Engineer: This site asks a binder to handle charged side chains, greasy patches and the bare backbone of a glycine-rich tail all at once. It belongs to the molybdopterin synthase sulfur carrier subunit from an unclassified Bacillota organism, and the starting design is a 78-residue minibinder.

Target: MVKVKVKVVANICDLVAGGADQEISMPADSTLADLLQKLIADSGEKFRHRIFSEDSQESDVVRKDIRLLINGRDYIFVEGLDSLLEDGDRVSIMPLMGGG

Starting design: GKFKVEIKYDEEDDRLELQIEVEGVEPDIETMLSMILSVKSGKIIGISSMIEDPELRKEMMEAAVEAAKKYREKVLNN

Here is the predicted structure of the unmutated complex.
Amino acid sequence: MVKVKVKVVANICDLVAGGADQEISMPADSTLADLLQKLIADSGEKFRHRIFSEDSQESDVVRKDIRLLINGRDYIFVEGLDSLLEDGDRVSIMPLMGGG
Amino acid sequence: GKFKVEIKYDEEDDRLELQIEVEGVEPDIETMLSMILSVKSGKIIGISSMIEDPELRKEMMEAAVEAAKKYREKVLNN
Repeated sequence: MVKVKVKVVANICDLVAGGADQEISMPADSTLADLLQKLIADSGEKFRHRIFSEDSQESDVVRKDIRLLINGRDYIFVEGLDSLLEDGDRVSIMPLMGGG
Repeated sequence: GKFKVEIKYDEEDDRLELQIEVEGVEPDIETMLSMILSVKSGKIIGISSMIEDPELRKEMMEAAVEAAKKYREKVLNN
């Protein structure tokens, strides 16, 4: 088991079970995708739809207005949703501000 | 320099996705800045930052814009 520290910020934290700051135990070799599915299972469909695109034709497409950080780095600069999680990792979920 | 900038070109949406962090400081949600810039227009589409120091945030945004302009020129000339 590995323990991951999760921080969810702004209006997204109102949709997550367990609150804005929590620690989650995951099986060894769990990915960022696995963690997100765990959070969805605990939190429900409103959280799922905030994180993933409602265009269900392509499942597991993260919304363009969401940033996912692994230890302070955007997941796109790690290994994306396939990024492996290690004990003590920090995962942050935050909105993109601005845009038009 | 003072900041480390990472850039990826999203060809599908024609956007640059940037992460800016302080050189020599372990990145964290409070010390990084994320920016998306349109290659077509050169305009900033969005920013994500939890940096509380407004002068640091301004300096990081300026570094991000400068790096994005250089990278955009490379994409447009390719």

Analyst: Every structure here is a model, and every verdict on binding is a prediction drawn from the modelled interface, not a measurement.

Engineer: The first trial changes the binder's Met32 to Leu. This loop methionine rests against the target's Leu69.

Analyst: The variant underperforms the starting design in silico by a wide margin. Leu32 touches the target's Leu69 and Gly72, while binder Ser48 loses contact with target Leu96. A branched side chain may fit less well than flexible methionine.

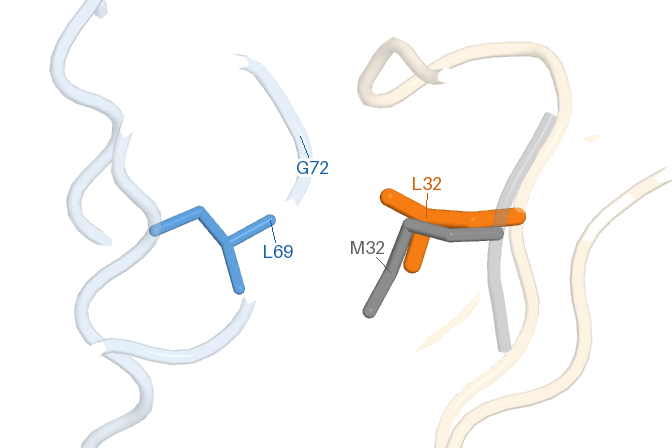
Met32 to Leu beside target Leu69 and Gly72, with the old side chain gray, the new one orange and target residues blue. The close-ups each come from a single predicted structure, whose polar contacts are dashed; the text goes by what most predictions agree on, which may be fewer bonds.

Engineer: What about Asp10 to Gln with Leu18 to Gln? Asp10, in the first strand, forms a salt bridge with target Lys64; Leu18, in the second, only grazes target Phe77.

Analyst: Predicted binding falls sharply, and the model cannot place the binder reliably. Losing a charge pair could matter, as could making a hydrophobic strand position polar; the two are not separated.

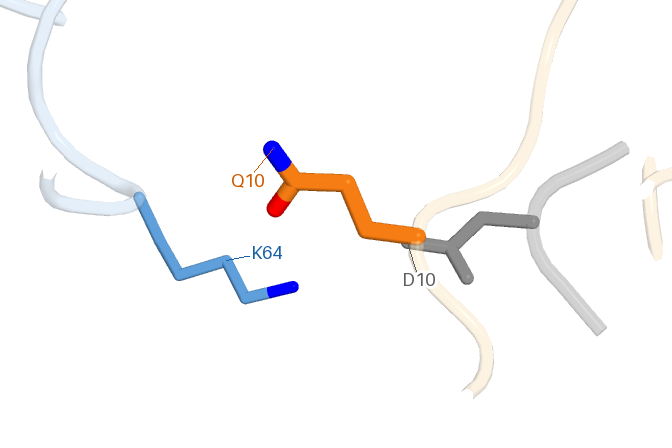
Asp10 to Gln near target Lys64, with the variant overlaid on the earlier pose.

Engineer: Next come Ile7 to Val and Ile29 to Ser. Strand residue Ile7 brushes target Phe77, and loop residue Ile29 lies against target Lys7, Leu69 and Met94.

Analyst: Together they are predicted to diminish binding. Val7 still brushes Phe77, and Ser29 and binder Glu30 make polar contacts with target Lys7. These may not repay the lost hydrophobic packing, though either mutation could contribute.

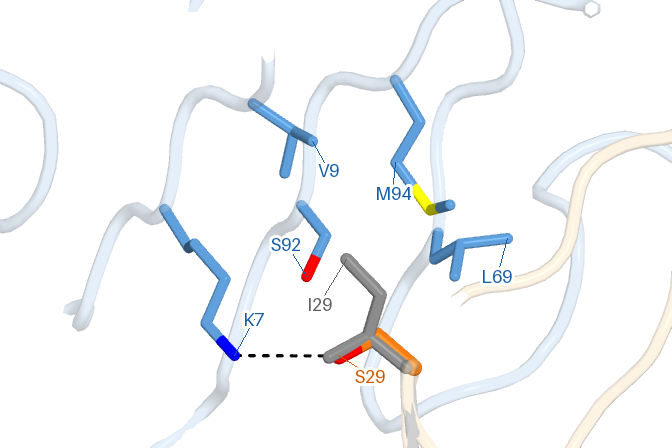
Ile29 to Ser among target Lys7, Leu69 and Met94.

Engineer: And Leu18 to Ile with Gly46 to Leu? Leu18 skims target Phe77, and Gly46, in the fourth strand, lightly touches the target's tail from Leu96 to Gly99.

Analyst: This pair underperforms in silico. Ile18 still skims Phe77. Leu46 meets target Leu96 and Gly98, but binder Ile45 and Ile47 lose their backbone hydrogen bonds to the tail. Crowding is plausible, though Leu46 is not tested alone.

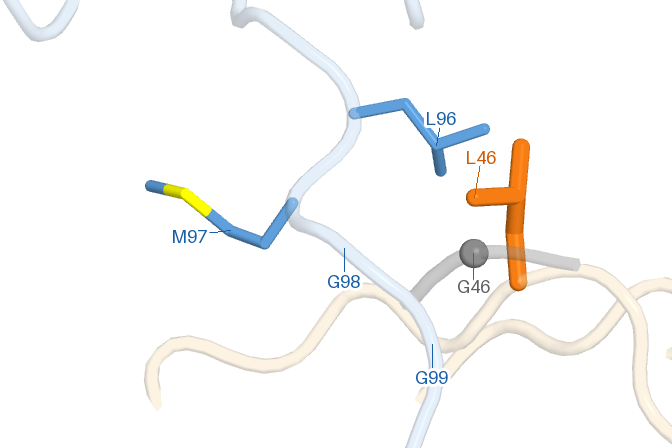
Gly46 to Leu alongside target Leu96 through Gly99.

Engineer: Take Gln19 to Ala with Asp28 to Ser. Gln19, in the second strand, hydrogen-bonds to the backbone of target Gly72 and Asp74 and leans on Arg73 and Phe77. Loop residue Asp28 pairs with target Arg90.

Analyst: The prediction is for diminished binding. Ala19 keeps only Phe77, and Ser28 cannot form the salt bridge. Either loss could be responsible.

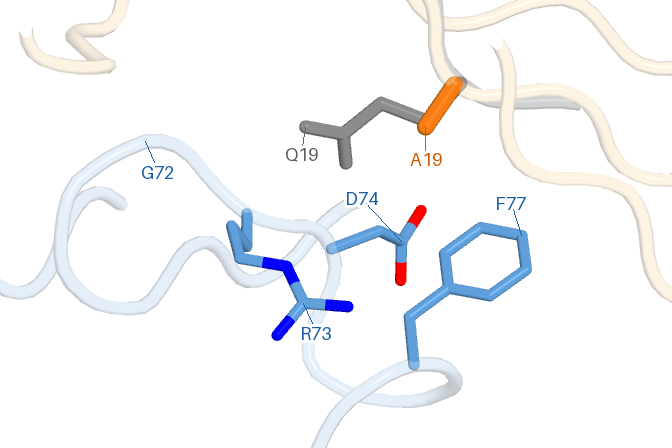
Gln19 to Ala by target Gly72, Arg73, Asp74 and Phe77.

Engineer: How about Glu6 to Tyr? In the first strand, Glu6 forms a salt bridge with target Arg73 and touches Phe77.

Analyst: Tyr6 outperforms the starting design in silico and is carried forward. It hydrogen-bonds to Arg73 and packs against both Arg73 and Phe77. The ring probably adds useful contact surface while retaining a polar link.

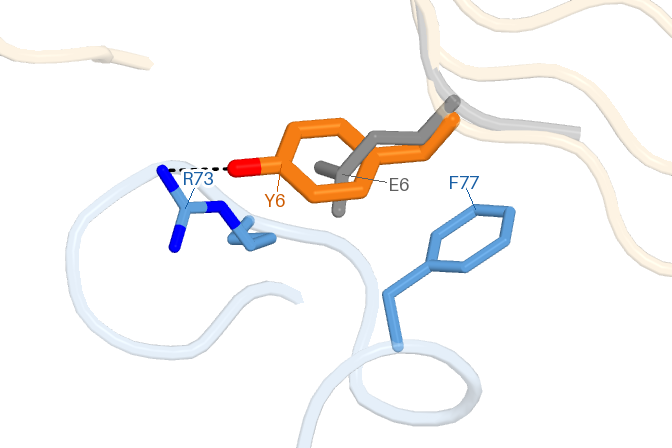
Glu6 to Tyr next to target Arg73 and Phe77.

Engineer: On that background, consider Arg57 to Phe. This helix residue just reaches target Gly100.

Analyst: It comes out level with the best design so far in silico, so Arg57 stays. Phe57 makes no lasting target contact, suggesting a peripheral position.

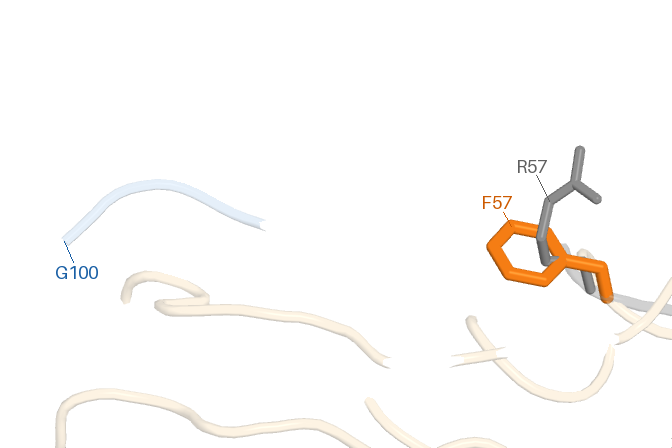
Arg57 to Phe near target Gly100.

Engineer: What of Gln19 to Phe, replacing the amide that bonds to the backbone of target Gly72 and Asp74?

Analyst: That is predicted to diminish binding. Phe19 contacts target Leu69, Arg73, Asp74 and Phe77 but cannot make those hydrogen bonds, and binder Glu17 loses its salt bridge to target Arg67. Extra packing apparently does not compensate.

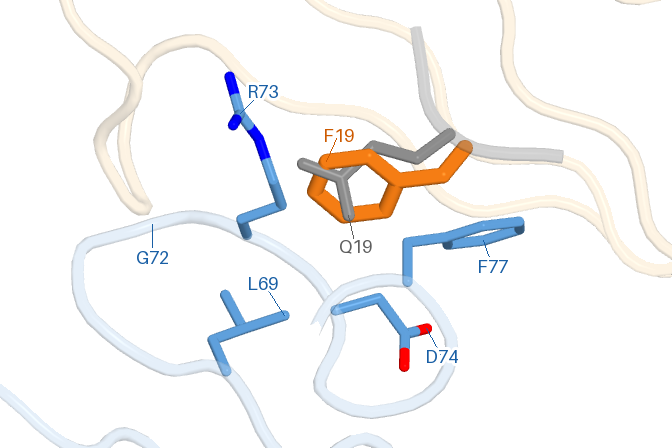
Gln19 to Phe among target Leu69, Gly72, Arg73, Asp74 and Phe77.

Engineer: Now Leu18 to Val, where the leucine has only a glancing contact with target Phe77.

Analyst: Predicted binding is essentially unchanged, and Leu18 is retained. Val18 has no persistent target contact, so that touch probably contributes little.

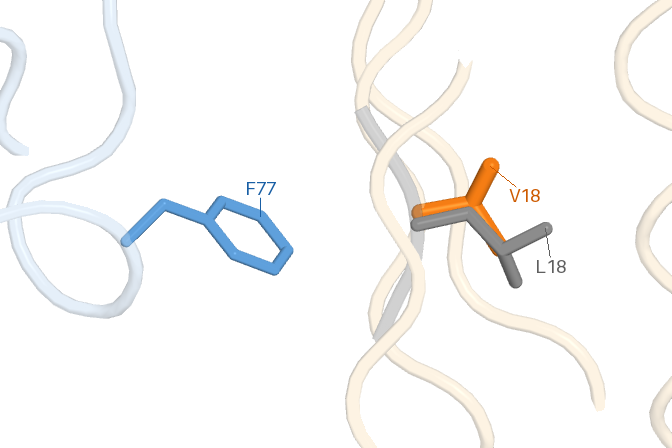
Leu18 to Val near target Phe77.

Engineer: And Met61 to Leu, at a helix position with no consistent target contact?

Analyst: The two designs perform alike in silico, and Met61 remains. Leu61 also stays off the target, which likely explains the tie.

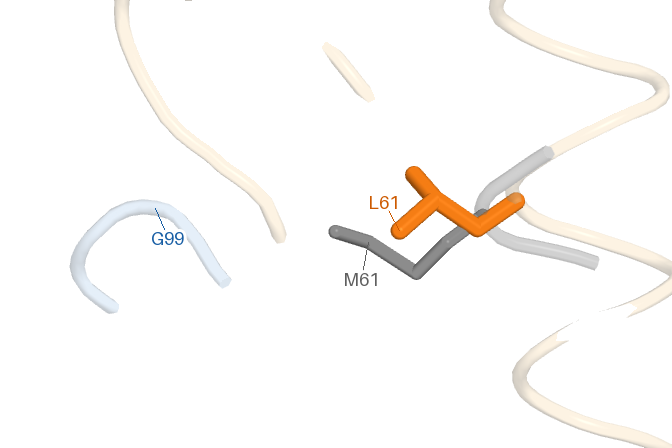
Met61 to Leu, shown with target Gly99.

Engineer: Another trial changes Gly46 to Val. Here the glycine lightly touches target Leu96 and Met97.

Analyst: Predicted binding holds steady, so Gly46 stays. Val46 packs against target Leu96 and Gly98, but binder Ile47 loses its backbone bond to Met97, and binder Ile29 and Met32 leave target Leu69. Gains and losses may cancel.

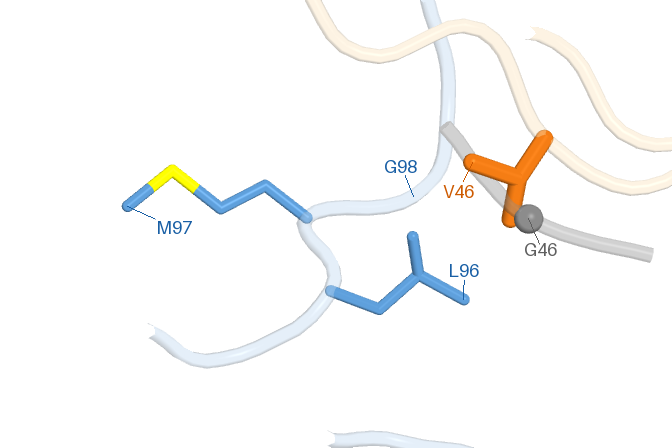
Gly46 to Val beside target Leu96, Met97 and Gly98.

Engineer: Consider Tyr6 to Glu with Gln19 to Glu. Both current residues contact target Arg73 and Phe77, and Gln19 also bonds to the loop backbone.

Analyst: This variant underperforms badly in silico, with no dependable bound arrangement. Since the starting design accommodates Glu6, suspicion falls on Glu19. A carboxylate cannot donate hydrogen bonds to backbone carbonyls and may repel target Asp74.

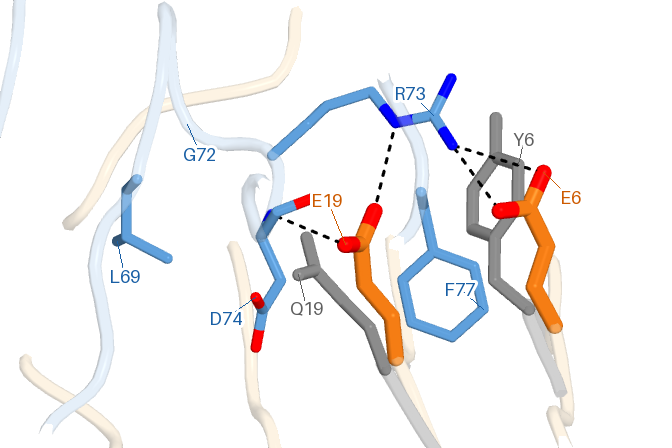
Gln19 to Glu and Tyr6 to Glu around target Gly72, Arg73, Asp74 and Phe77.

Engineer: What happens with Met32 to Phe, where methionine sits on target Leu69?

Analyst: It underperforms the best design so far in silico. Phe32 reaches target Met94 as well as Leu69, while binder Arg15 lets go of target Lys64. As with leucine, being hydrophobic seems insufficient without the right shape.

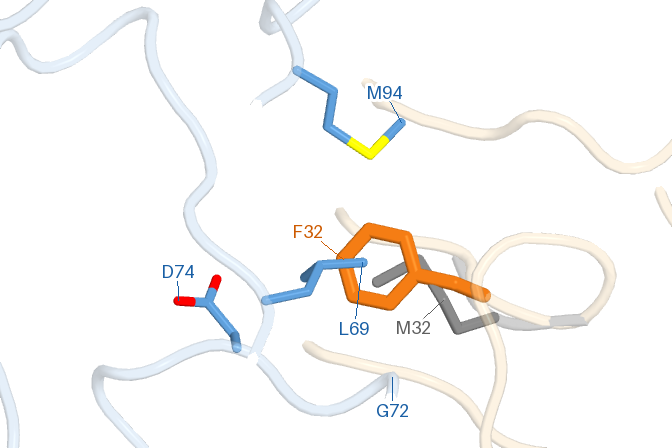
Met32 to Phe near target Leu69 and Met94.

Engineer: Then there is Ile7 to His with Met50 to Ile. Ile7 grazes target Phe77; loop residue Met50 packs against target Val9 and Met94.

Analyst: The combination is predicted to boost binding and becomes the best design so far. His7 and Ile50 touch those same partners only lightly. Binder Ile45 regains its backbone bond to target Gly99, while binder Lys8 loses its bond to target Ile76. The contacts do not clearly explain the gain, and neither mutation can be credited alone.

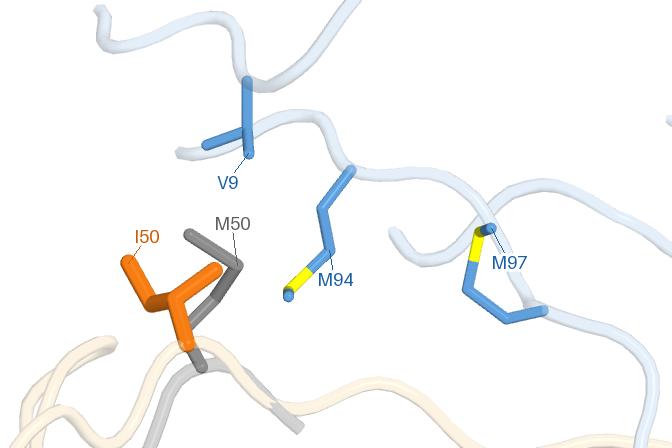
Met50 to Ile by target Val9, Met94 and Met97.

Engineer: With both carried forward, how does Gln19 to Met fare? The glutamine still bonds to the backbone of target Gly72 and Asp74.

Analyst: Methionine is predicted to diminish binding. It packs against target Arg73, Asp74 and Phe77 without those hydrogen bonds. Its similar size points to the amide as the missing ingredient.

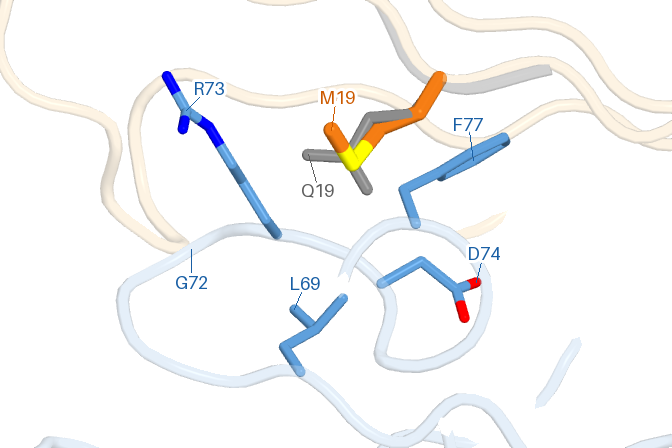
Gln19 to Met against target Arg73, Asp74 and Phe77.

Engineer: And Ile45 to Phe? This fourth-strand residue pairs its backbone with target Gly99.

Analyst: There is no appreciable difference in silico, so Ile45 is kept. Phe45 makes the same backbone bond, which presumably depends little on the side chain.

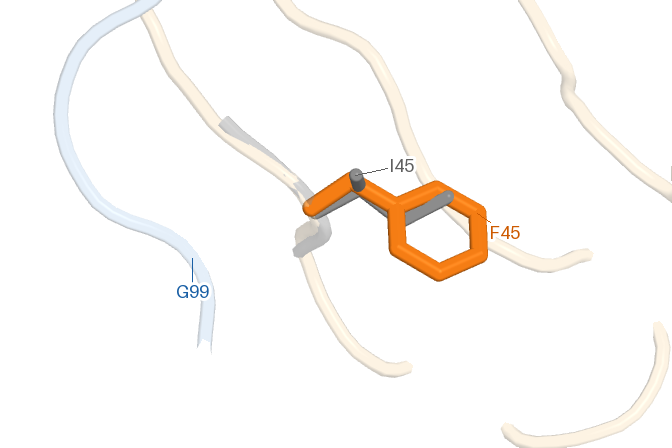
Ile45 to Phe beside target Gly99.

Engineer: What about Gln19 to Trp with Glu21 to Tyr? Gln19 holds the target backbone at Gly72 and Asp74, and its strand neighbor Glu21 forms a salt bridge with target Arg73.

Analyst: Predicted binding drops steeply. Trp19 spreads over target Arg67, Asp74, Ile76 and Phe77 and bonds to Asp74, while Tyr21 bonds to the Gly72 backbone. However, the salt bridge is gone and binder Tyr6 loses Arg73. Together, the rings may disrupt the fit around that arginine.

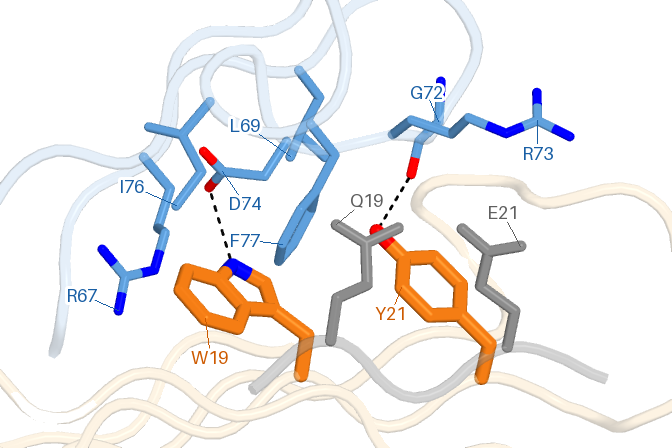
Gln19 to Trp and Glu21 to Tyr around target Arg67, Gly72, Arg73, Asp74 and Phe77.

Engineer: Take His7 to Arg with Met32 to Asp. His7 skims target Phe77, and Met32 covers target Leu69.

Analyst: These are predicted to diminish binding greatly. Arg7 still skims Phe77, and Asp32 trades Leu69 for a salt bridge with target Arg67. Uncovering the leucine may be costly, although Arg7 could share the blame.

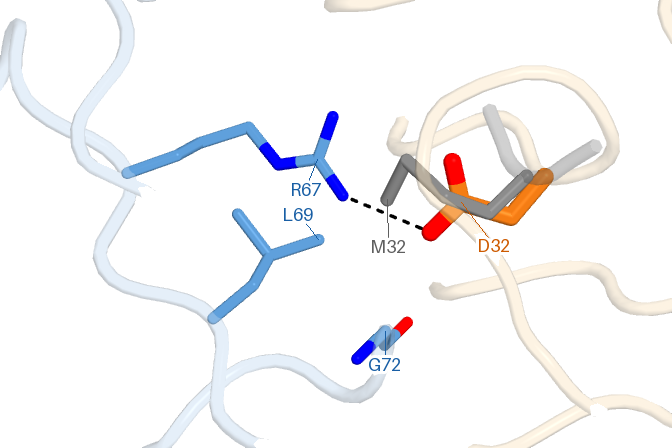
Met32 to Asp near target Arg67, Leu69 and Gly72.

Engineer: How does Ile29 to Leu do? The isoleucine now packs against target Leu69 and Met94.

Analyst: Leucine underperforms in silico. It keeps Met94 and touches target Lys7 and Ser92, but leaves Leu69. Serine also loses that contact, which suggests that isoleucine's shape helps it cover Leu69.

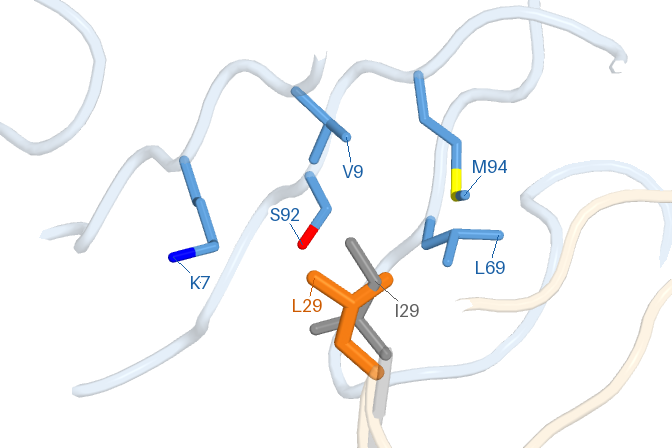
Ile29 to Leu among target Lys7, Leu69, Ser92 and Met94.

Engineer: Which design is best overall?

Analyst: The one combining Glu6 to Tyr, Ile7 to His and Met50 to Ile. It far outperforms the starting design in silico, with a confidently predicted interface.

Final design: GKFKVYHKYDEEDDRLELQIEVEGVEPDIETMLSMILSVKSGKIIGISSIIEDPELRKEMMEAAVEAAKKYREKVLNN

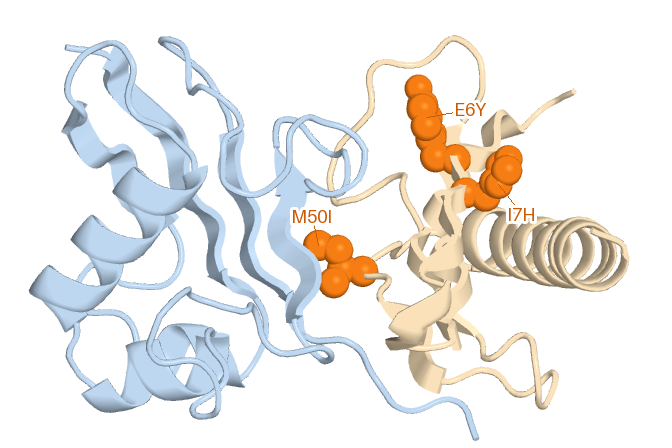
The whole final complex, with the target pale blue, the binder pale orange and side chains that differ from the start as orange spheres.

Engineer: So what does this target want from a binder?

Analyst: The predictions favor tyrosine at binder position 6 against target Arg73 and Phe77, and glutamine at 19 bonding to the backbone of target Gly72 and Asp74. Over target Leu69, they favor isoleucine at 29 and methionine at 32. His7 and Ile50 are supported only as a pair.

In the final model, binder Asp13, Glu17, Glu21 and Asp28 pair with target Lys64, Arg67, Arg73 and Arg90, respectively, though none is tested alone. Binder residues 44, 45, 47 and 48 hydrogen-bond along the target's tail, while positions 18, 45, 57 and 61 tolerate the single substitutions tried.

The predictions argue against giving up the amide at 19 for grease or charge, reshaping the side chains at 29 and 32, and adding bulk at 46 at the expense of backbone pairing.